Q: What is the target, and where does the binder sit on it?

A: It is acyl carrier protein from Lactobacillaceae, which carries growing chains during fatty acid synthesis. The site is mostly helical, with many acidic residues and a few hydrophobic ones. All structures and binding outcomes here are computed, and none comes from an experiment.

Q: The target sequence is: MADKNAIFDKVKEIVVDQSDVKAEDIKMDTNFKEELDLDSLDLFEIIDALEDEYDIEIDSDNDIATVQQLVDYVAGKVEE

The starting design, an 83-residue minibinder, is: QPVELNGAERRVLENAIRRVRAFARSGNPDSSPAMRAVLRLYFRSMRKLGEAVKGPRAKRRFKRAMREATRRIKRAMREEGLI

Predicted structure:
Amino acid sequence: MADKNAIFDKVKEIVVDQSDVKAEDIKMDTNFKEELDLDSLDLFEIIDALEDEYDIEIDSDNDIATVQQLVDYVAGKVEE
Amino acid sequence: QPVELNGAERRVLENAIRRVRAFARSGNPDSSPAMRAVLRLYFRSMRKLGEAVKGPRAKRRFKRAMREATRRIKRAMREEGLI
Repeated sequence: MADKNAIFDKVKEIVVDQSDVKAEDIKMDTNFKEELDLDSLDLFEIIDALEDEYDIEIDSDNDIATVQQLVDYVAGKVEE
Repeated sequence: QPVELNGAERRVLENAIRRVRAFARSGNPDSSPAMRAVLRLYFRSMRKLGEAVKGPRAKRRFKRAMREATRRIKRAMREEGLI
């Protein structure tokens, strides 16, 4: 069973590791590009890190914009 | 002050830049599976190096080195018209 809180914590860890963003500034409703000033390459890196961590494949044509959308997507893929 | 990459980090970066330039010469679009494979190899190689880094000072240095290396990858991609 996928634990969305654990996935959220992992997303925060990855974002903090690759940027100057602080963990306390990352919330479920946070928009990657609009609020954290991350570009498409940054998002690719975040997604690749999650694919590696959870041994899943994330479709390149997804429309992920917020942390919640990413967490939900990963949780759905892990439960497949 | 420029962040200095160590030998392993430089080798990963140089390999990635060579592959970006080779991909660009093939004429493929920037969303092709080949470009994705190049970026995946780069990020996973760097992540593996980061896993070996010990201590908060060394981790901060590695974080800055990775950001610098990624900026160079992005510059190479722009120079080749991929982004």

Each mutant is compared with the best design so far, the reference. What happens with isoleucine in place of the binder's Leu39?

A: Predicted binding is far weaker. Leu39, in the second helix, rests against the target's Leu41 and Phe44, and the mutant has no reliable bound position. Isoleucine is just as large but branches nearer the backbone, so shape probably matters.

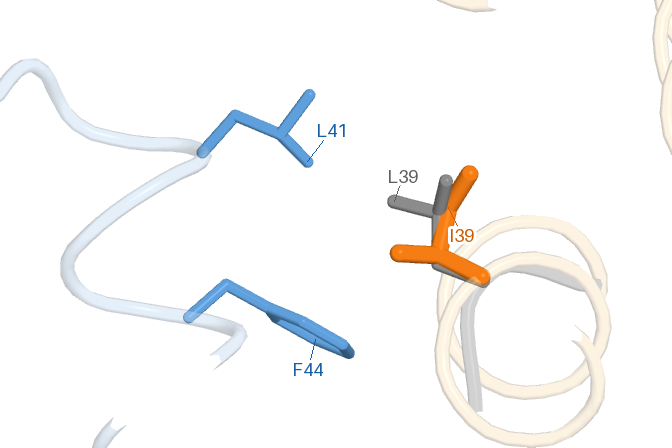
Isoleucine (orange) in place of Leu39 (gray) is overlaid on the reference pose, with target Leu41 and Phe44 in blue. Dashes in these pictures mark polar contacts in a single prediction; the text goes by what most predictions agree on, which may be fewer bonds.

Q: And tyrosine in place of Leu39?

A: This also greatly weakens predicted binding, and the binder cannot be placed with confidence. A bulky ring with a polar hydroxyl may fit poorly where leucine meets the two hydrophobic target residues.

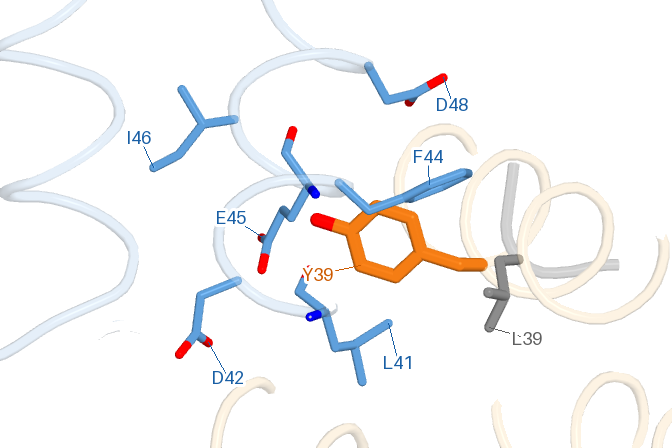
Tyrosine in place of Leu39 is overlaid on the reference pose near target Leu41, Phe44 and Glu45.

Q: What about glycine in place of Leu39?

A: Binding is predicted to be much weaker, again without a dependable pose. Glycine has no side chain to offer the target's Leu41 and Phe44, and it may loosen the helix.

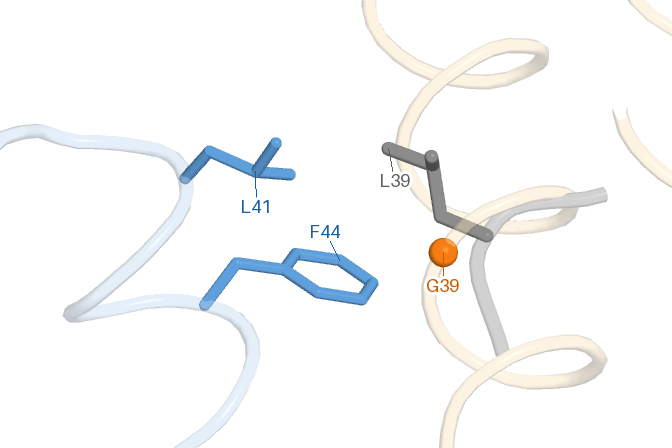
Glycine in place of Leu39 is superimposed on the reference pose beside target Leu41 and Phe44.

Q: How does tyrosine in place of Arg40 fare?

A: Its computed binding is far weaker. Arg40, also in the second helix, forms salt bridges with the target's Asp48 and Glu51. Neutral tyrosine cannot replace them, a possible cause, though the mutant's pose is too uncertain to tell.

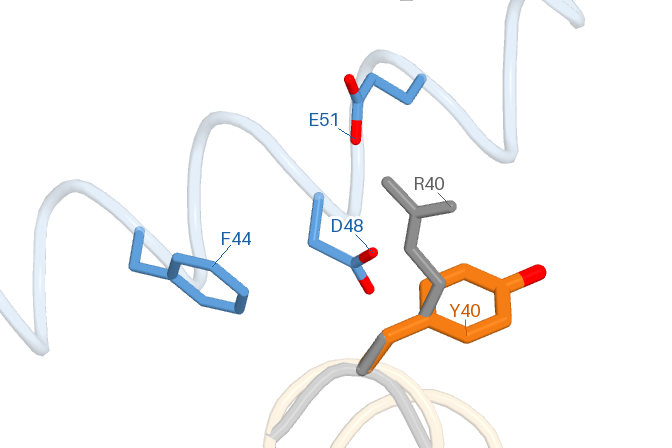
Tyrosine in place of Arg40 is overlaid on the reference pose near target Phe44, Asp48 and Glu51.

Q: What does phenylalanine in place of Asp30 do?

A: It makes predicted binding far stronger. The aspartate, in a binder loop, has no steady partner, whereas phenylalanine settles against the target's Ser40, Leu41 and Phe44. It likely helps by covering hydrophobic surface and removing a negative charge near an acidic protein. This mutant becomes the reference.

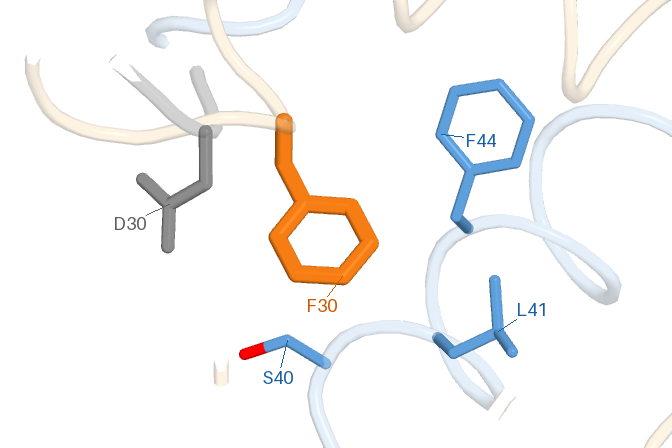
Phenylalanine in place of Asp30 appears with target Ser40, Leu41 and Phe44, the old binder superimposed on the new pose.

Q: With Phe30 present, what about isoleucine in place of Leu39?

A: Predicted binding is again much weaker. Leucine still lies against the target's Leu41 and Phe44 in the reference, and the mutant has no trustworthy pose. Phe30 apparently cannot compensate for changing it.

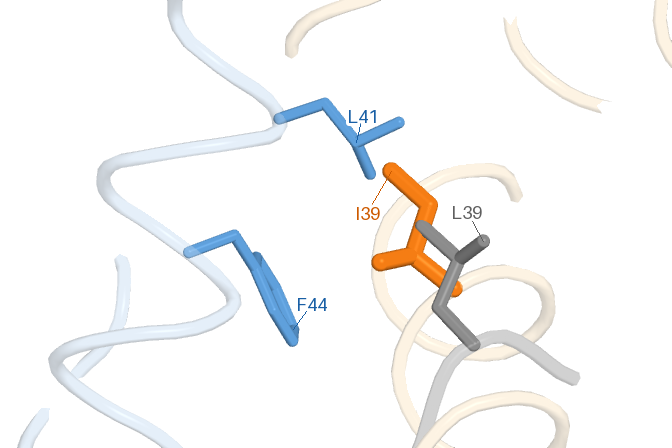
Isoleucine in place of Leu39 is shown with target Leu41 and Phe44.

Q: And threonine in place of Arg36?

A: Modelled binding weakens sharply. Arg36, in the second helix, lies against the target's Phe44 and Ser60, while the shorter threonine reaches only Phe44. The binder's Phe30 also loses its contacts, suggesting that the long arginine helps keep that loop seated.

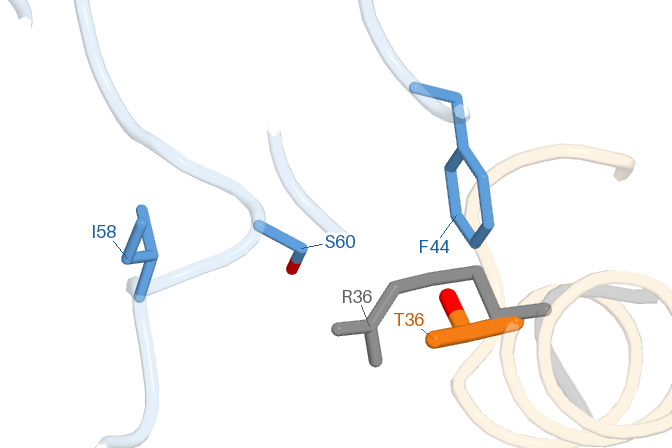
Threonine in place of Arg36 is shown near target Phe44, Ile58 and Ser60.

Q: What comes of leucine in place of Ile83?

A: Binding is predicted to be stronger. Isoleucine at the binder's C-terminus makes no lasting contact, but leucine meets the target's Leu41, perhaps because its branching suits that surface. The binder's Met77 now reaches the same residue, although its Lys63 loses a hydrogen bond to the backbone of target Val16. The reference now carries Phe30 and Leu83.

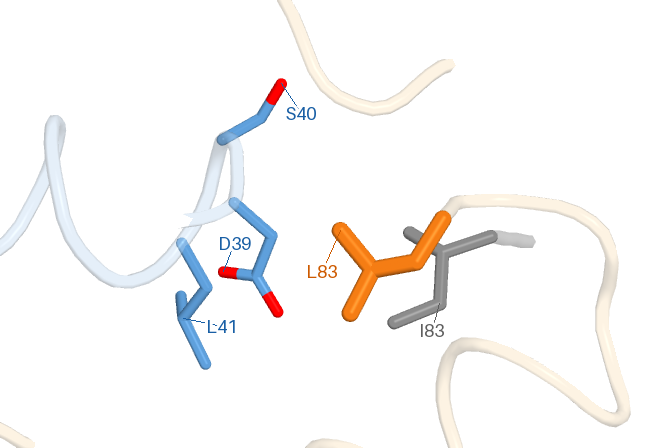
Leucine in place of Ile83 appears beside target Asp39, Ser40 and Leu41.

Q: How about arginine in place of the binder's Glu51?

A: Predicted binding is about the same. This second-helix position goes from no steady contact to a salt bridge with the target's Asp52. Competition from water may offset that attraction, and the mutation is not kept.

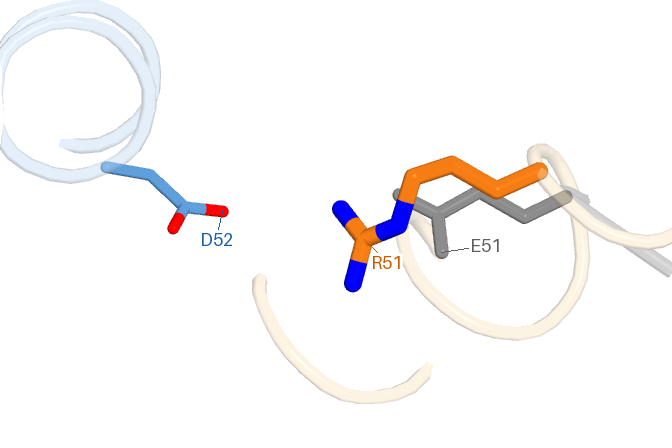
Arginine in place of the binder's Glu51 is shown with target Asp52.

Q: What follows from asparagine in place of Arg44?

A: Far weaker binding is predicted. In the current reference, Arg44 extends from the second helix to lie against the target's Asp48 and Asp52, forming salt bridges with both. Short, neutral asparagine only grazes Asp48, and the binder's Arg47 loses contact with target Ala49. Both reach and charge probably count.

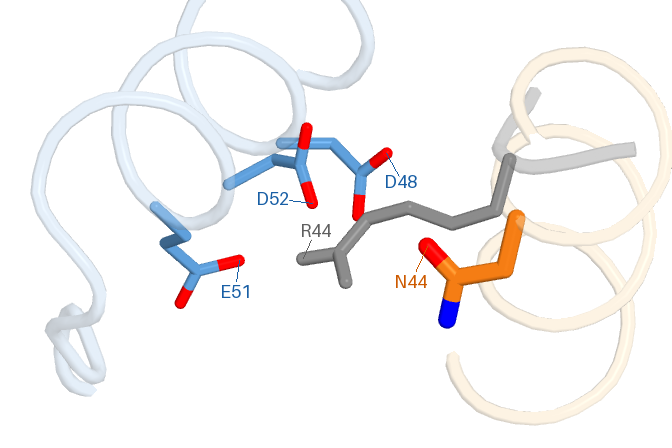
Asparagine in place of Arg44 appears with target Asp48, Glu51 and Asp52.

Q: And methionine in place of Arg40?

A: Computed binding is much weaker. In this reference Arg40 only brushes the target's Phe44 and Asp48, as does methionine, so the local contacts do not explain the drop. The binder's Leu83 leaves target Leu41, and losing a positive charge near an acidic surface may also contribute.

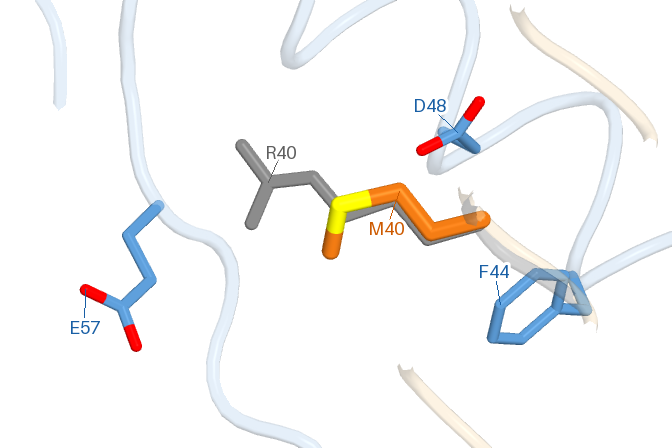
Methionine in place of Arg40 is shown near target Phe44, Asp48 and Glu57.

Q: What does glycine in place of Arg36 do?

A: It greatly weakens predicted binding. Glycine loses the target's Ser60 and hardly reaches its Phe44. The binder's Phe30 comes away from target Ser40 and Leu41, and its Met77 also leaves Leu41. Its Lys63 gains hydrogen bonds to the backbone of target Val16 and Ser19, seemingly too little compensation. As with threonine, removing the arginine appears to unsettle the hydrophobic packing.

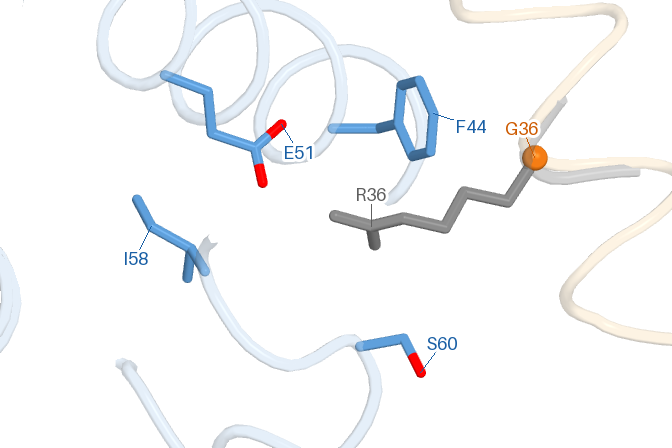
Glycine in place of Arg36 appears with target Phe44, Glu51, Ile58 and Ser60.

Q: How does lysine in place of Ser31 fare?

A: Predicted binding hardly changes. The loop serine has no regular partner, while lysine forms a salt bridge with the target's Asp61. The binder's Leu83 loses target Leu41, however, so gain and loss may cancel. Serine stays.

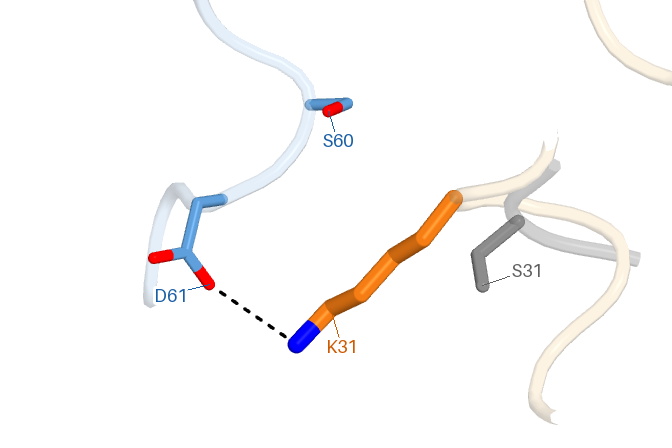
Lysine in place of Ser31 is shown beside target Ser60 and Asp61.

Q: What about histidine in place of Arg44?

A: The mutant is expected to bind far more weakly. The salt bridges to the target's Asp48 and Asp52 give way to glancing contacts, and the binder's Arg47 again loses target Ala49. Histidine is shorter than arginine and mostly uncharged, so it probably shares asparagine's shortcomings.

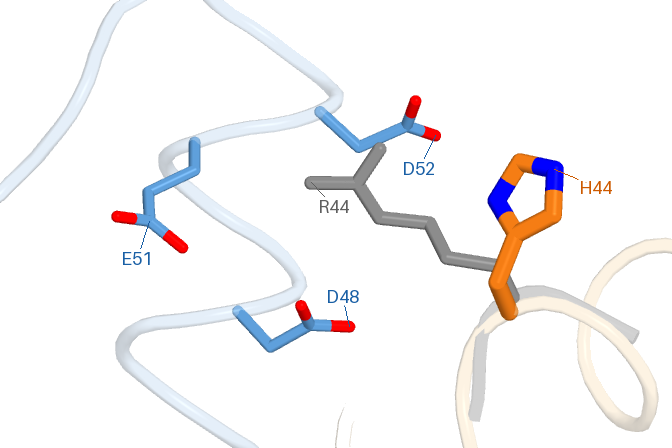
Histidine in place of Arg44 appears near target Asp48, Glu51 and Asp52.

Q: And arginine in place of Lys63?

A: Modelled binding is essentially unchanged. From the third helix, either side chain just skims the target's Asp17, and the charge is conserved. The binder's Arg67 gains a hydrogen bond to that aspartate's backbone without evident benefit, so lysine stays.

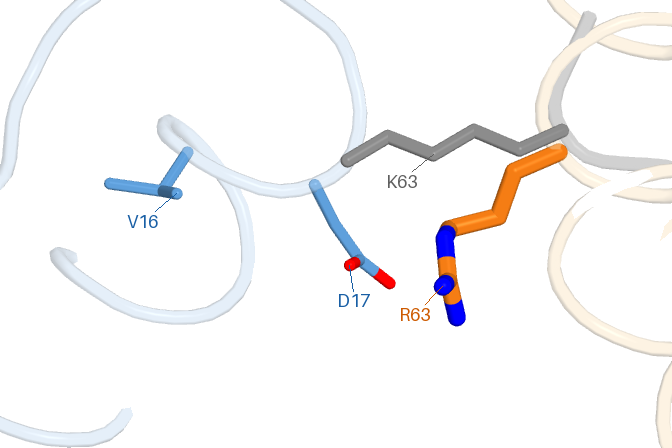
Arginine in place of Lys63 is shown with target Val16 and Asp17.

Q: What happens with threonine in place of Ser31?

A: Predicted binding stays roughly level. With its extra methyl group, threonine rests on the target's Ser60, where serine has no steady contact. As with lysine here, the binder's Leu83 loses target Leu41, possibly offsetting the gain. The reference stands.

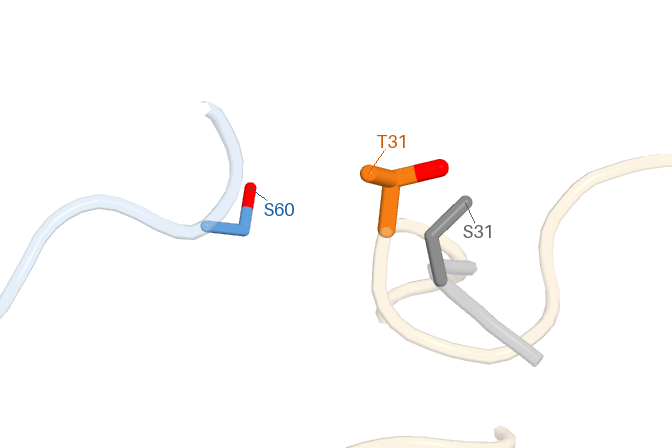
Threonine in place of Ser31 appears beside target Ser60.

Q: How about valine in place of Phe43?

A: Binding is far weaker in the prediction, with no reliable pose. Phe43, in the second helix, spans the target's Leu41, Phe44 and Glu45. Valine is probably too small to cover that surface, and it is also less suited to a helix.

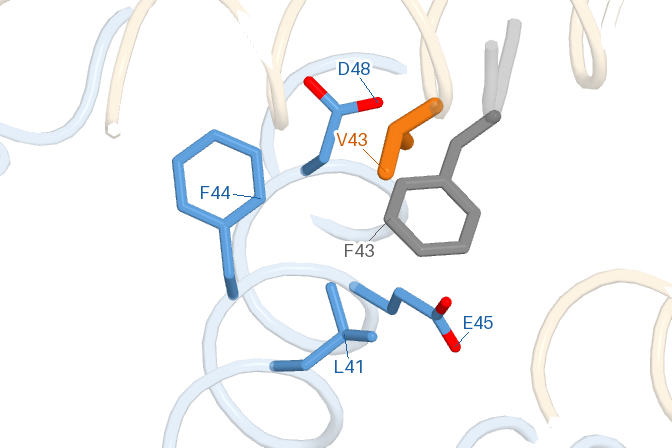
Valine in place of Phe43 is shown near target Leu41, Phe44, Glu45 and Asp48.

Q: Which design is best overall?

A: The one with phenylalanine in place of Asp30 and leucine in place of Ile83. Its predicted binding is far stronger than the starting design's, and its interface is modelled with confidence.

Its sequence is: QPVELNGAERRVLENAIRRVRAFARSGNPFSSPAMRAVLRLYFRSMRKLGEAVKGPRAKRRFKRAMREATRRIKRAMREEGLL

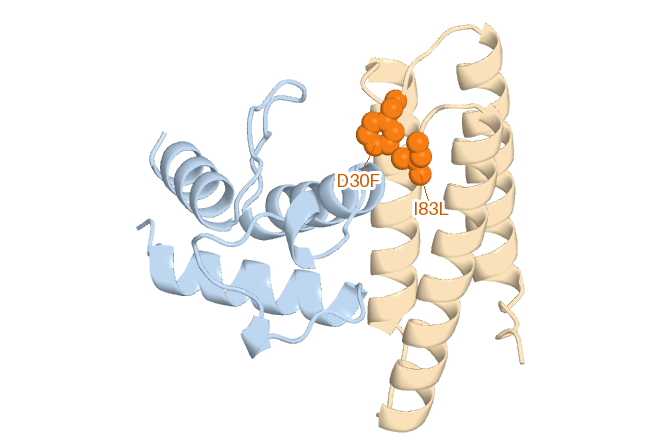
The final complex has the target in pale blue and the binder in pale orange, with the binder's Phe30 and Leu83 as orange spheres.

Q: What does this target want from a binder?

A: The predictions favor hydrophobic cover for the target's Leu41 and Phe44. The binder's Phe30, Leu39 and Phe43 touch both, while its Met77 and Leu83 close in on Leu41. Shape seems to matter: leucine is preferred to isoleucine at binder positions 39 and 83, and phenylalanine to valine at 43.

Around that patch, they favor long, positive side chains. The binder's Arg44 and Arg47 pair with target Asp48 and Asp52, its Arg67 with target Asp20, and its Lys74 with target Asp39 and Asp42, though only Arg44 among these is probed by mutation. Arginine is also preferred at binder position 36, where it seems to support the packing, and at 40, despite its light contacts.

On the binder, the predictions argue against shortening Arg36 or Arg44, neutralizing Arg40, shrinking Phe43 or reshaping Leu39. Extra salt bridges from positions 31 or 51 bring no clear predicted gain.